Notebook: a helical minibinder against a homing endonuclease

The target is a homing endonuclease, a DNA-cutting enzyme; the chain used here may be only one of its domains. The binder is a minibinder of 86 residues, built from helices. Structures and outcomes alike are computed: each verdict rests on how a structure prediction model scores the interface, and no experiment has confirmed any of them.

Target sequence: MINVNDRFIYIDGKLFQRNKNGYNKRPFGTRRQDGYIQGKIDKKFYFAHRLIWQYFNGDIPEGMIIDHINGVRDDNRIENLRLADRSQNNYNMVIRKDSKTGVKCVTITKHNGIQVYYANLHVRGVLVSKYFEFTPEGLQAAKAWVRAKRLELHKEFANHGQHTSKRSES
Starting binder sequence: MTKEEMRKMFEERGLKGPLRKMQEMIREGKPLSAVADRMKEALKNVPAGQVEVMVQAFYQMLAVSMTKEQRDEMRELIIEFLNERQ

Computed backbone of the complex, before any changes:
């Protein structure tokens, strides 16, 4: 078990390793192709965002991951990190086109036999959803509703609700 | 540590003045090495066991006024300071 507080000092999203001669001037880890920062400690690989969360909060509970609130995988500031289970991780996905709607978390379905836009997302493990008319105005309303719900989530973590890059994982 | 907790800690230790001066220096475009020197002076009498926490708090309070490039430079200066205190 690595004691992160003994091995590192944290400054603004980066860890700097302590050694006999002082602090390493280079931050821990290197950026992978998928965007995560990863480094080696005692011949084992560790993700920086997990170490940073542990620095402030201790052990990561079994079955949980550390997620990037804004979806930027090399932005490891503690205020951009949250504890999440695997199902919650899907809701912080970068907006990508649905094959039919082009809006994340909005699908085309039927409600009472009428084609509608169905907006849905999980907020802290609770499904929140709403139907909108199958019109351009309805799609825009669904988009705005999704944005508003994401902002509610991000206020809890003191972060902006907009995402422009790939979604992060543990 | 929350921003409110940091403000309270600065108030209790009489560091609000130094923090305000450093923020002013950043707004005036002073070199970040000069800002770091002010931080070193403000922390010269802080017990060794508290220096890291205080440096982290100063950085977090100052970073909101800095560009990415300035934050990178300040991090380097802070690591240099911590190595000097070894």

The site on the target combines strand residues I9, Y10, I11, K14 and F16 with loop residues D12, R18, G22, Y23, N24 and K25, plus Y55 from a helix. It is a mixed surface: greasy and aromatic patches sit beside one acid, D12, and several basic residues.

The starting binder meets it with helices 4 and 5. On helix 4, E52 pairs with target R18 and touches I9 and Y23, Q56 hydrogen-bonds to Y55 and to the backbone of Y10, and Y59 reaches I11 and D12. On helix 5, R71 and R75 both form salt bridges with D12, while I79, L82 and N83 cover F16, Y23 and K25. Q86, in the loop at the end of the chain, rests against G22. This design is the first template, and each step is compared with the template of the moment.

1. Step 1 makes the substitutions E52D and L82F. The pair scores below the template, which stays. In the template, binder E52 holds target R18 in a salt bridge and also contacts I9 and Y23; D52 keeps only a hydrogen bond, to Y55. F82 still covers Y23 and adds I9. Aspartate has the same charge but a shorter side chain, which may be why R18 is lost. The salt bridge from binder R71 to D12 disappears too, and the two substitutions cannot be judged separately.

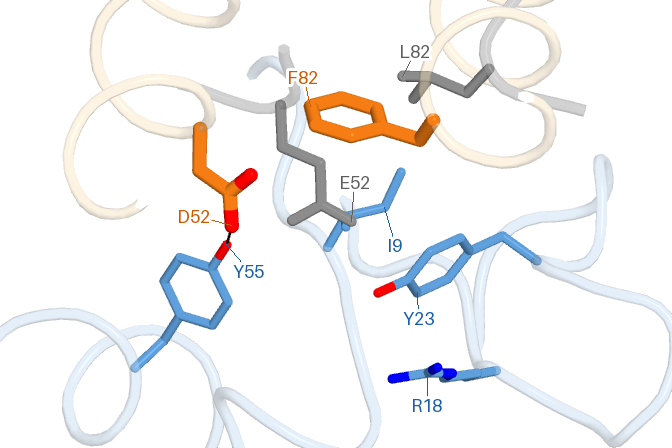
E52D and L82F on the binder, with the old side chains in gray, the new ones in orange and target residues I9, R18, Y23 and Y55 in blue. Dashes in these pictures mark polar contacts in a single prediction; the text goes by what most predictions agree on, which may be fewer bonds.

2. Step 2 makes the substitutions E52I and I79M. By the model, this version is less likely to bind, and the template is kept. I52 still lies against target I9 and Y23, but it has no charge to offer R18, a probable part of the loss. On helix 5, M79 keeps F16 and Y23 and trades K25 for I9. The step does not show how much each change contributes.

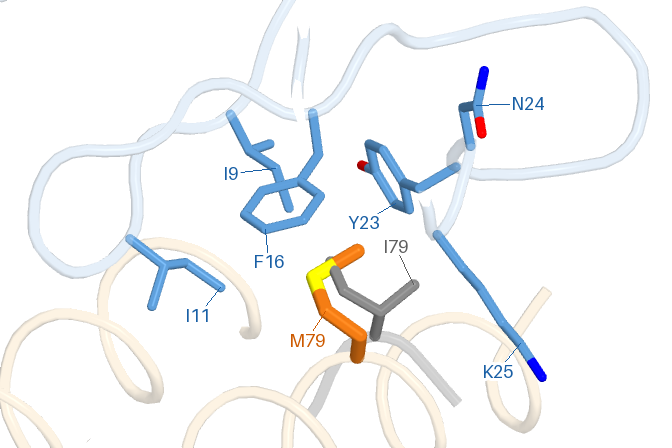
I79M on helix 5 of the binder, with target residues I9, I11, F16, Y23, N24 and K25.

3. Step 3 makes the substitutions M39A and Y59H. The modelled interaction gets stronger, and both changes enter the template. Position 39, on helix 3, has no steady contact with the target before or after. On helix 4, H59 keeps the tyrosine's place against I11 and D12 but loses its hydrogen bond to D12. Nearby, I78 now touches I11, and R71 sits closer to D12 but also to the binder's own R77, a like charge. These contacts do not clearly explain the gain, nor do they say which substitution earns it.

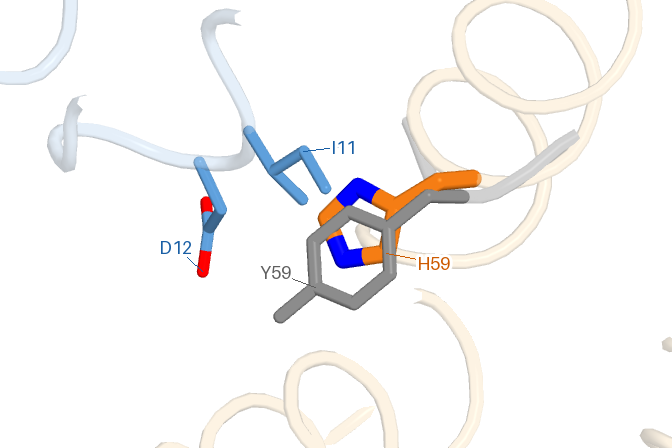
Y59H on helix 4 of the binder, with target residues I11 and D12.

4. Step 4 makes the substitution I78W. It is predicted to be advantageous and joins the template. W78 rests against target I11, as the isoleucine did, and its larger nonpolar surface probably suits that neighbor. Around it, binder H59 regains a hydrogen bond to D12, and R75 gains one to the backbone of D12, while I79 lets go of I11. As the only change, I78W accounts for the whole effect.

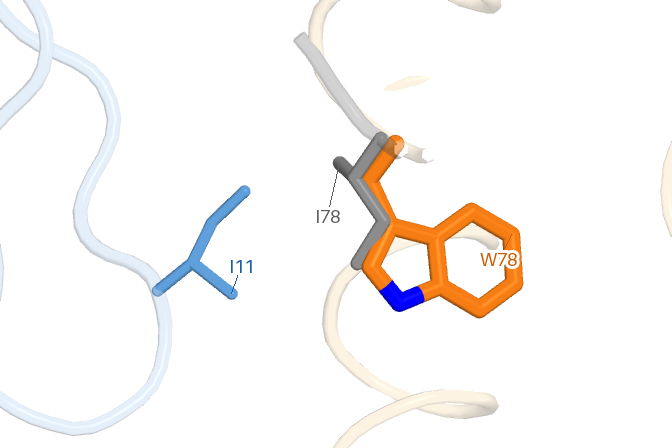
I78W on helix 5 of the binder, with target residue I11 and the old binder laid onto the new pose.

5. Step 5 makes the substitutions K3A and L82K. The result falls far below the template, which stays. L82 normally covers target Y23, whereas K3, on helix 1, has no steady contact. With both changed, the model no longer settles on a reliable placement of the binder, so there are no new contacts to read. A charged lysine is probably a poor replacement for a greasy leucine against an aromatic ring, though the pair was never split.

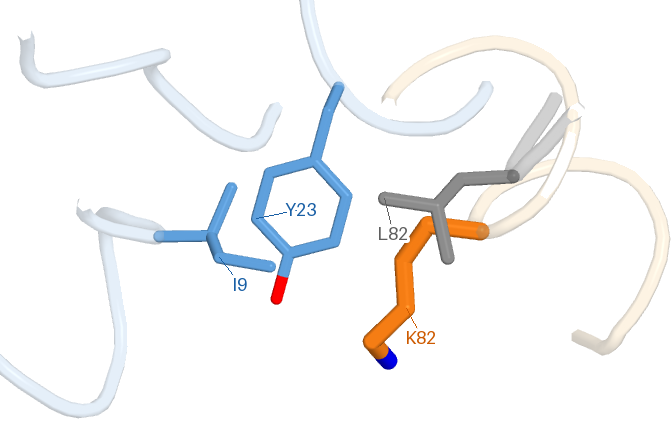
L82K on helix 5 of the binder, with target residues I9 and Y23.

6. Step 6 makes the substitution Q60R. The score hardly moves, and the template is unchanged. Position 60 is on helix 4 but has no steady target contact with either side chain. The predicted pose shifts somewhat, without a clear benefit or cost.

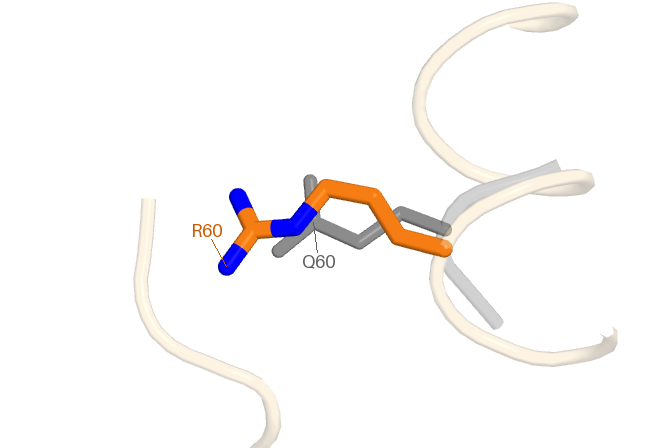
Q60R on helix 4 of the binder, where no target residue is close enough to be drawn.

7. Step 7 makes the substitution R71Y. It is predicted to be severely damaging and is not carried forward. Binder R71 forms a salt bridge with target D12. Tyrosine has no positive charge to replace it, a likely reason for the drop, and the model finds no dependable pose for this variant. With nothing else altered, the loss belongs to position 71.

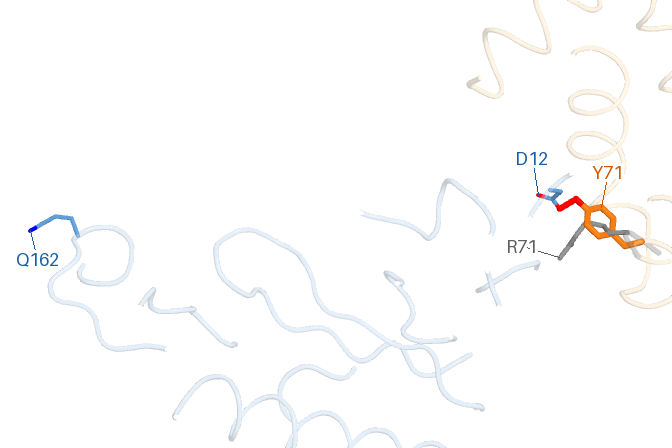
R71Y on helix 5 of the binder, with target residues D12 and Q162.

8. Step 8 makes the substitutions R71H, E80G and Q86K. The combination is far less likely to bind, by the model, and the template stays. H71 replaces the salt bridge to D12 with a hydrogen bond, and H59 loses its own hydrogen bond to the same acid. K86 keeps G22 and adds N21; position 80 touches nothing steadily before or after. Histidine is a weaker positive partner than arginine, which may matter here, but the three changes are not separated.

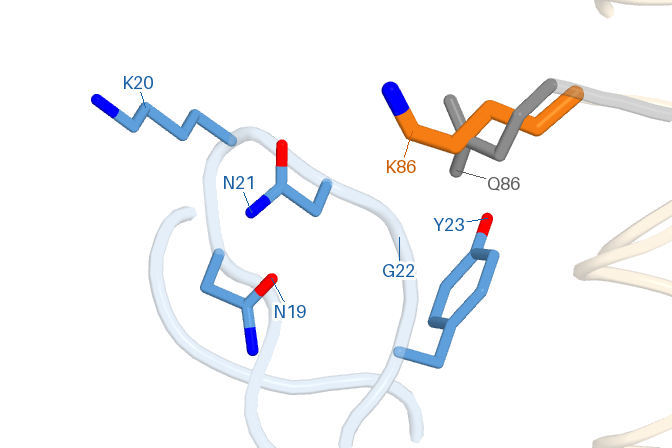
Q86K in the end loop of the binder, with target residues N19, K20, N21, G22 and Y23.

9. Step 9 makes the substitution R7I. It is predicted to be tolerated, with no real change in score, and the template remains as it is. Position 7 lies on helix 1 and has no steady target contact as arginine or as isoleucine, which fits the flat result.

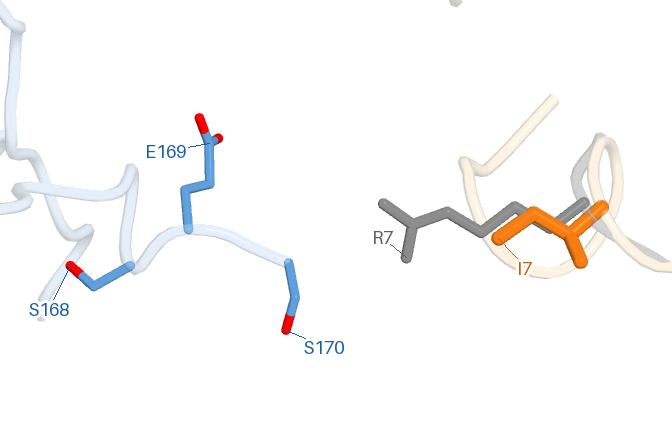
R7I on helix 1 of the binder, with target residues S168, E169 and S170.

10. Step 10 makes the substitution Q86R. It scores level with the template and is not adopted. R86 keeps the contact with G22, reaches Y23 as well, and forms a hydrogen bond to the backbone of target K20. These extra contacts bring no visible gain, and nothing in them explains why.

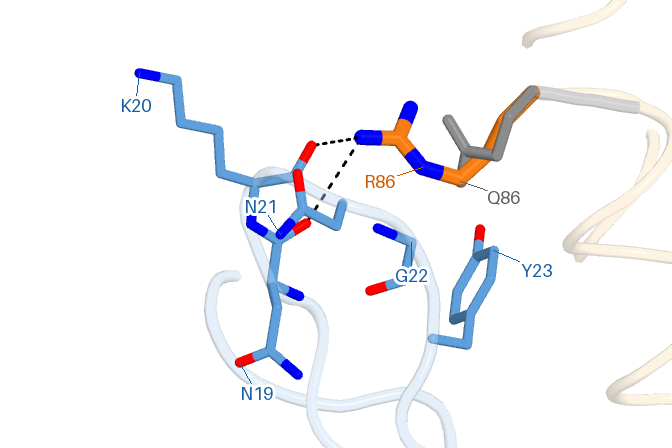
Q86R in the end loop of the binder, with target residues N19, K20, N21, G22 and Y23 and the old binder laid onto the new pose.

11. Step 11 makes the substitutions R71Q and E80L. The modelled interaction gets weaker, so the template holds. Q71 has only a marginal contact with D12, and H59 again loses its hydrogen bond there. Elsewhere there are gains: L80 lies against K25, and N83 touches G22. Glutamine is polar but uncharged, so the missing salt bridge is a plausible cause, although E80L could also contribute.

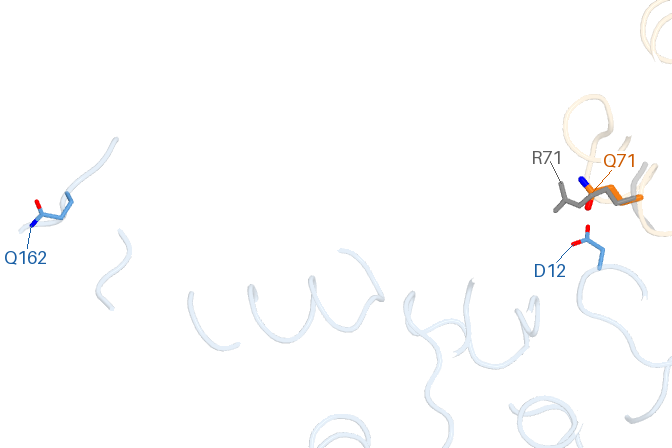
R71Q on helix 5 of the binder, with target residues D12 and Q162.

12. Step 12 makes the substitutions M6A and R7K. The outcome is about even, and the template is not updated. Both positions are on helix 1, and neither has a steady target contact in either version, so little change is unsurprising.

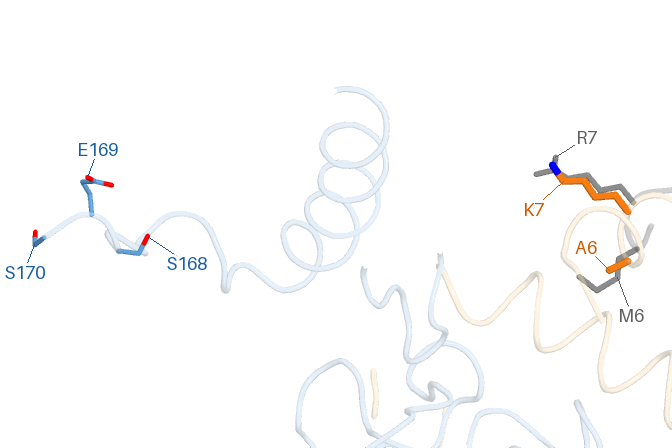
R7K and M6A on helix 1 of the binder, with target residues S168, E169 and S170.

13. Step 13 makes the substitutions K3P, R7Q and R71K. Together they are predicted to be tolerated, at roughly the template's score, and are not carried forward. Positions 3 and 7 stay clear of the target. K71 has only a slight contact with D12 in place of the salt bridge, while N83 gains G22. Lysine keeps the positive charge near the acid, which may be why this version holds up.

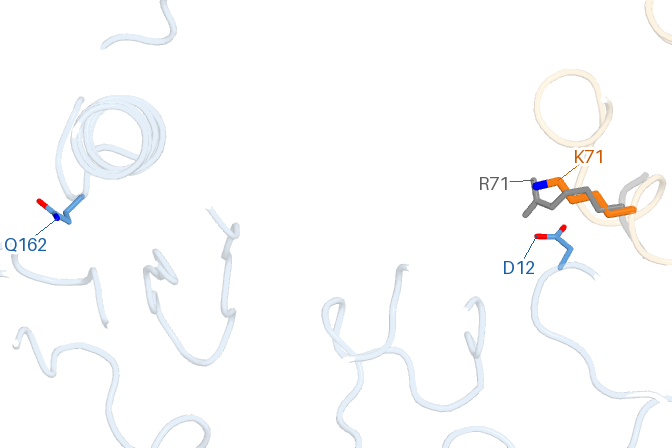
R71K on helix 5 of the binder, with target residues D12 and Q162.

14. Step 14 makes the substitutions E52F and E80D. This version scores far below the template, which stays. F52 keeps I9 but gives up Y23 and the salt bridge with R18; an uncharged ring cannot replace that pairing, a likely part of the loss. D80 forms a new salt bridge with target K25, yet N83 no longer rests against Y23. The two effects remain entangled.

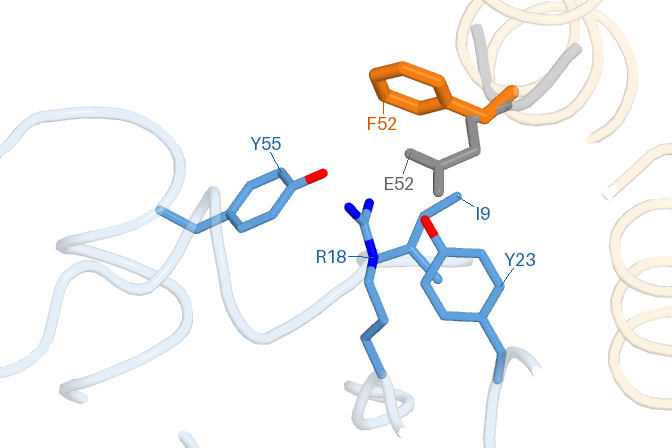
E52F on helix 4 of the binder, with target residues I9, R18, Y23 and Y55.

15. Step 15 makes the substitutions R75K and L82W. The pair is predicted to be strongly damaging and is dropped. K75 keeps the salt bridge with D12 and its contacts with K14 and F16, adds I11, and loses the hydrogen bond to the backbone of D12. W82 still covers Y23 and adds I9. With so much retained, the contacts do not account for the size of the fall.

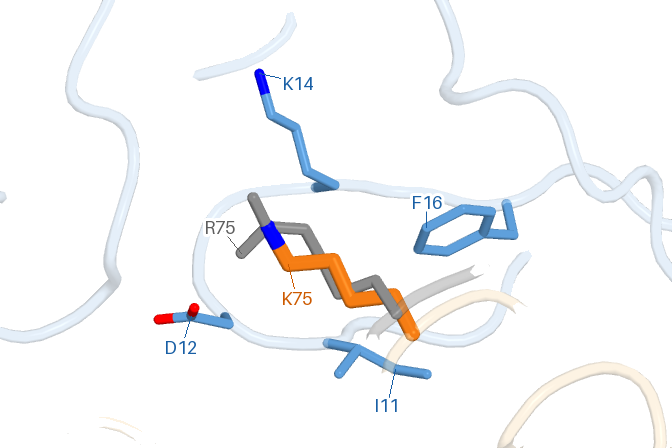
R75K on helix 5 of the binder, with target residues I11, D12, K14 and F16.

16. Step 16 makes the substitutions I79G and N83W. Binding becomes far less likely, by the model, and the template is kept. I79 normally covers F16, Y23 and K25, and N83 hydrogen-bonds to the backbone of Y23. With both replaced, no trustworthy pose emerges. Glycine has no side chain to cover F16, which probably hurts, but the share due to N83W is unknown.

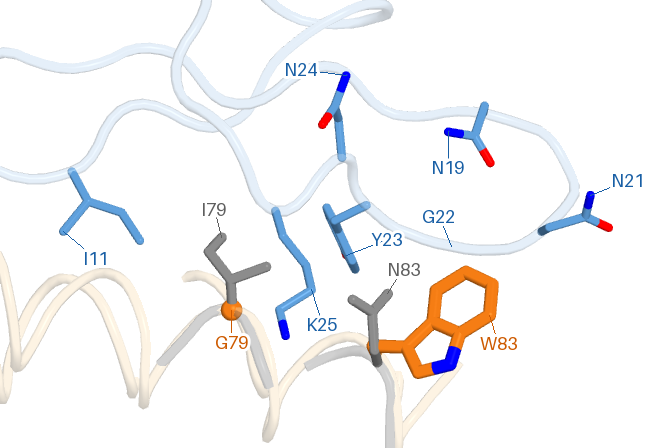
N83W and I79G on helix 5 of the binder, with target residues I11, N19, N21, G22, Y23, N24 and K25 and the variant laid onto the earlier design's pose.

17. Step 17 makes the substitutions K8R, V64K and R75L. The trio scores above the template and becomes part of it. Positions 8 and 64 have no steady target contact. L75 gives up the arginine's salt bridge and hydrogen bond to D12, but lies against I11, D12, K14 and F16. A nonpolar side chain plausibly suits I11 and F16 better, though the step does not isolate R75L. W78 now has only a light contact with I11.

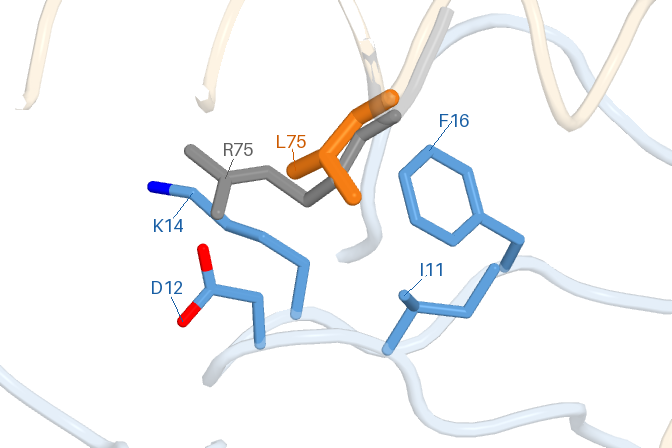
R75L on helix 5 of the binder, with target residues I11, D12, K14 and F16.

18. Step 18 makes the substitutions R71K, W78F and I79L. The score drops far below the template, which stands. K71 has just a faint contact with D12, F78 loses touch with I11, and H59 loses its hydrogen bond to D12. L79 keeps F16 and K25 and adds Y23, and E80 pairs with K25. Phenylalanine is smaller than tryptophan, which may explain the lost I11 contact, but no single change can be blamed.

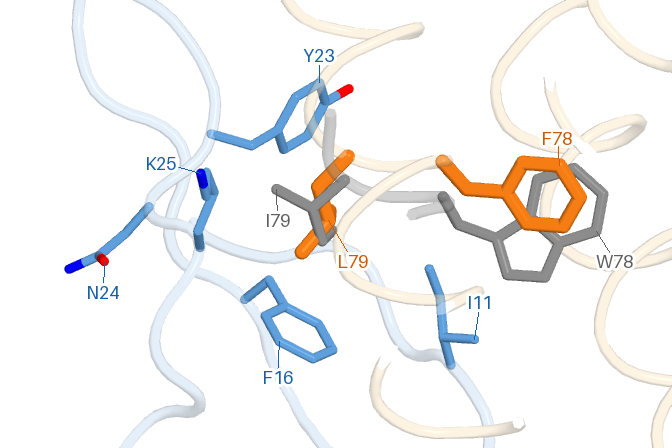
I79L and W78F on helix 5 of the binder, with target residues I11, F16, Y23, N24 and K25.

The best design overall is the template from step 17, carrying K8R, M39A, Y59H, V64K, R75L and I78W. It scores far above the starting design, and its predicted interface is confident.

Final binder sequence: MTKEEMRRMFEERGLKGPLRKMQEMIREGKPLSAVADRAKEALKNVPAGQVEVMVQAFHQMLAKSMTKEQRDEMLELWIEFLNERQ

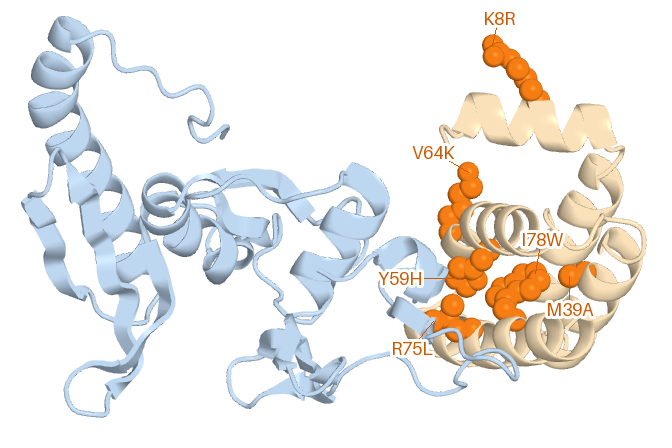
The whole final complex, with the target in pale blue, the binder in pale orange and the side chains that differ from the start as orange spheres.

What this target wants from a binder, as far as the predictions favor anything, is a charged and a greasy half working together. Position 71 needs a positive charge facing D12: arginine is favored, tyrosine alone is strongly disfavored, and lysine holds up in one combination but not in another. Position 52 favors glutamate, which pairs with R18 while touching I9 and Y23; aspartate, isoleucine and phenylalanine all score lower, each alongside another change.

Along helix 5, the predictions favor nonpolar side chains at 75, 79 and 82, against I11, F16 and Y23. Leucine at 75 arrives in a successful trio, so its credit is shared. Isoleucine at 79 and leucine at 82 outscore every replacement tried, though always in combinations; bulkier aromatics at 82 do not help. Tryptophan at 78 has the clearest support, having been tested alone. Histidine at 59 is favored together with M39A, and keeping N83 and the untested Q56 preserves their hydrogen bonds to the target.

The main things to avoid are losing the positive charge at 71, placing a charge at 82 and emptying position 79, the last two with the doubt that comes from paired changes. New contacts alone are a poor guide, as Q86R shows. Positions 3, 6, 7 and 60, away from the interface, appear to have room for change.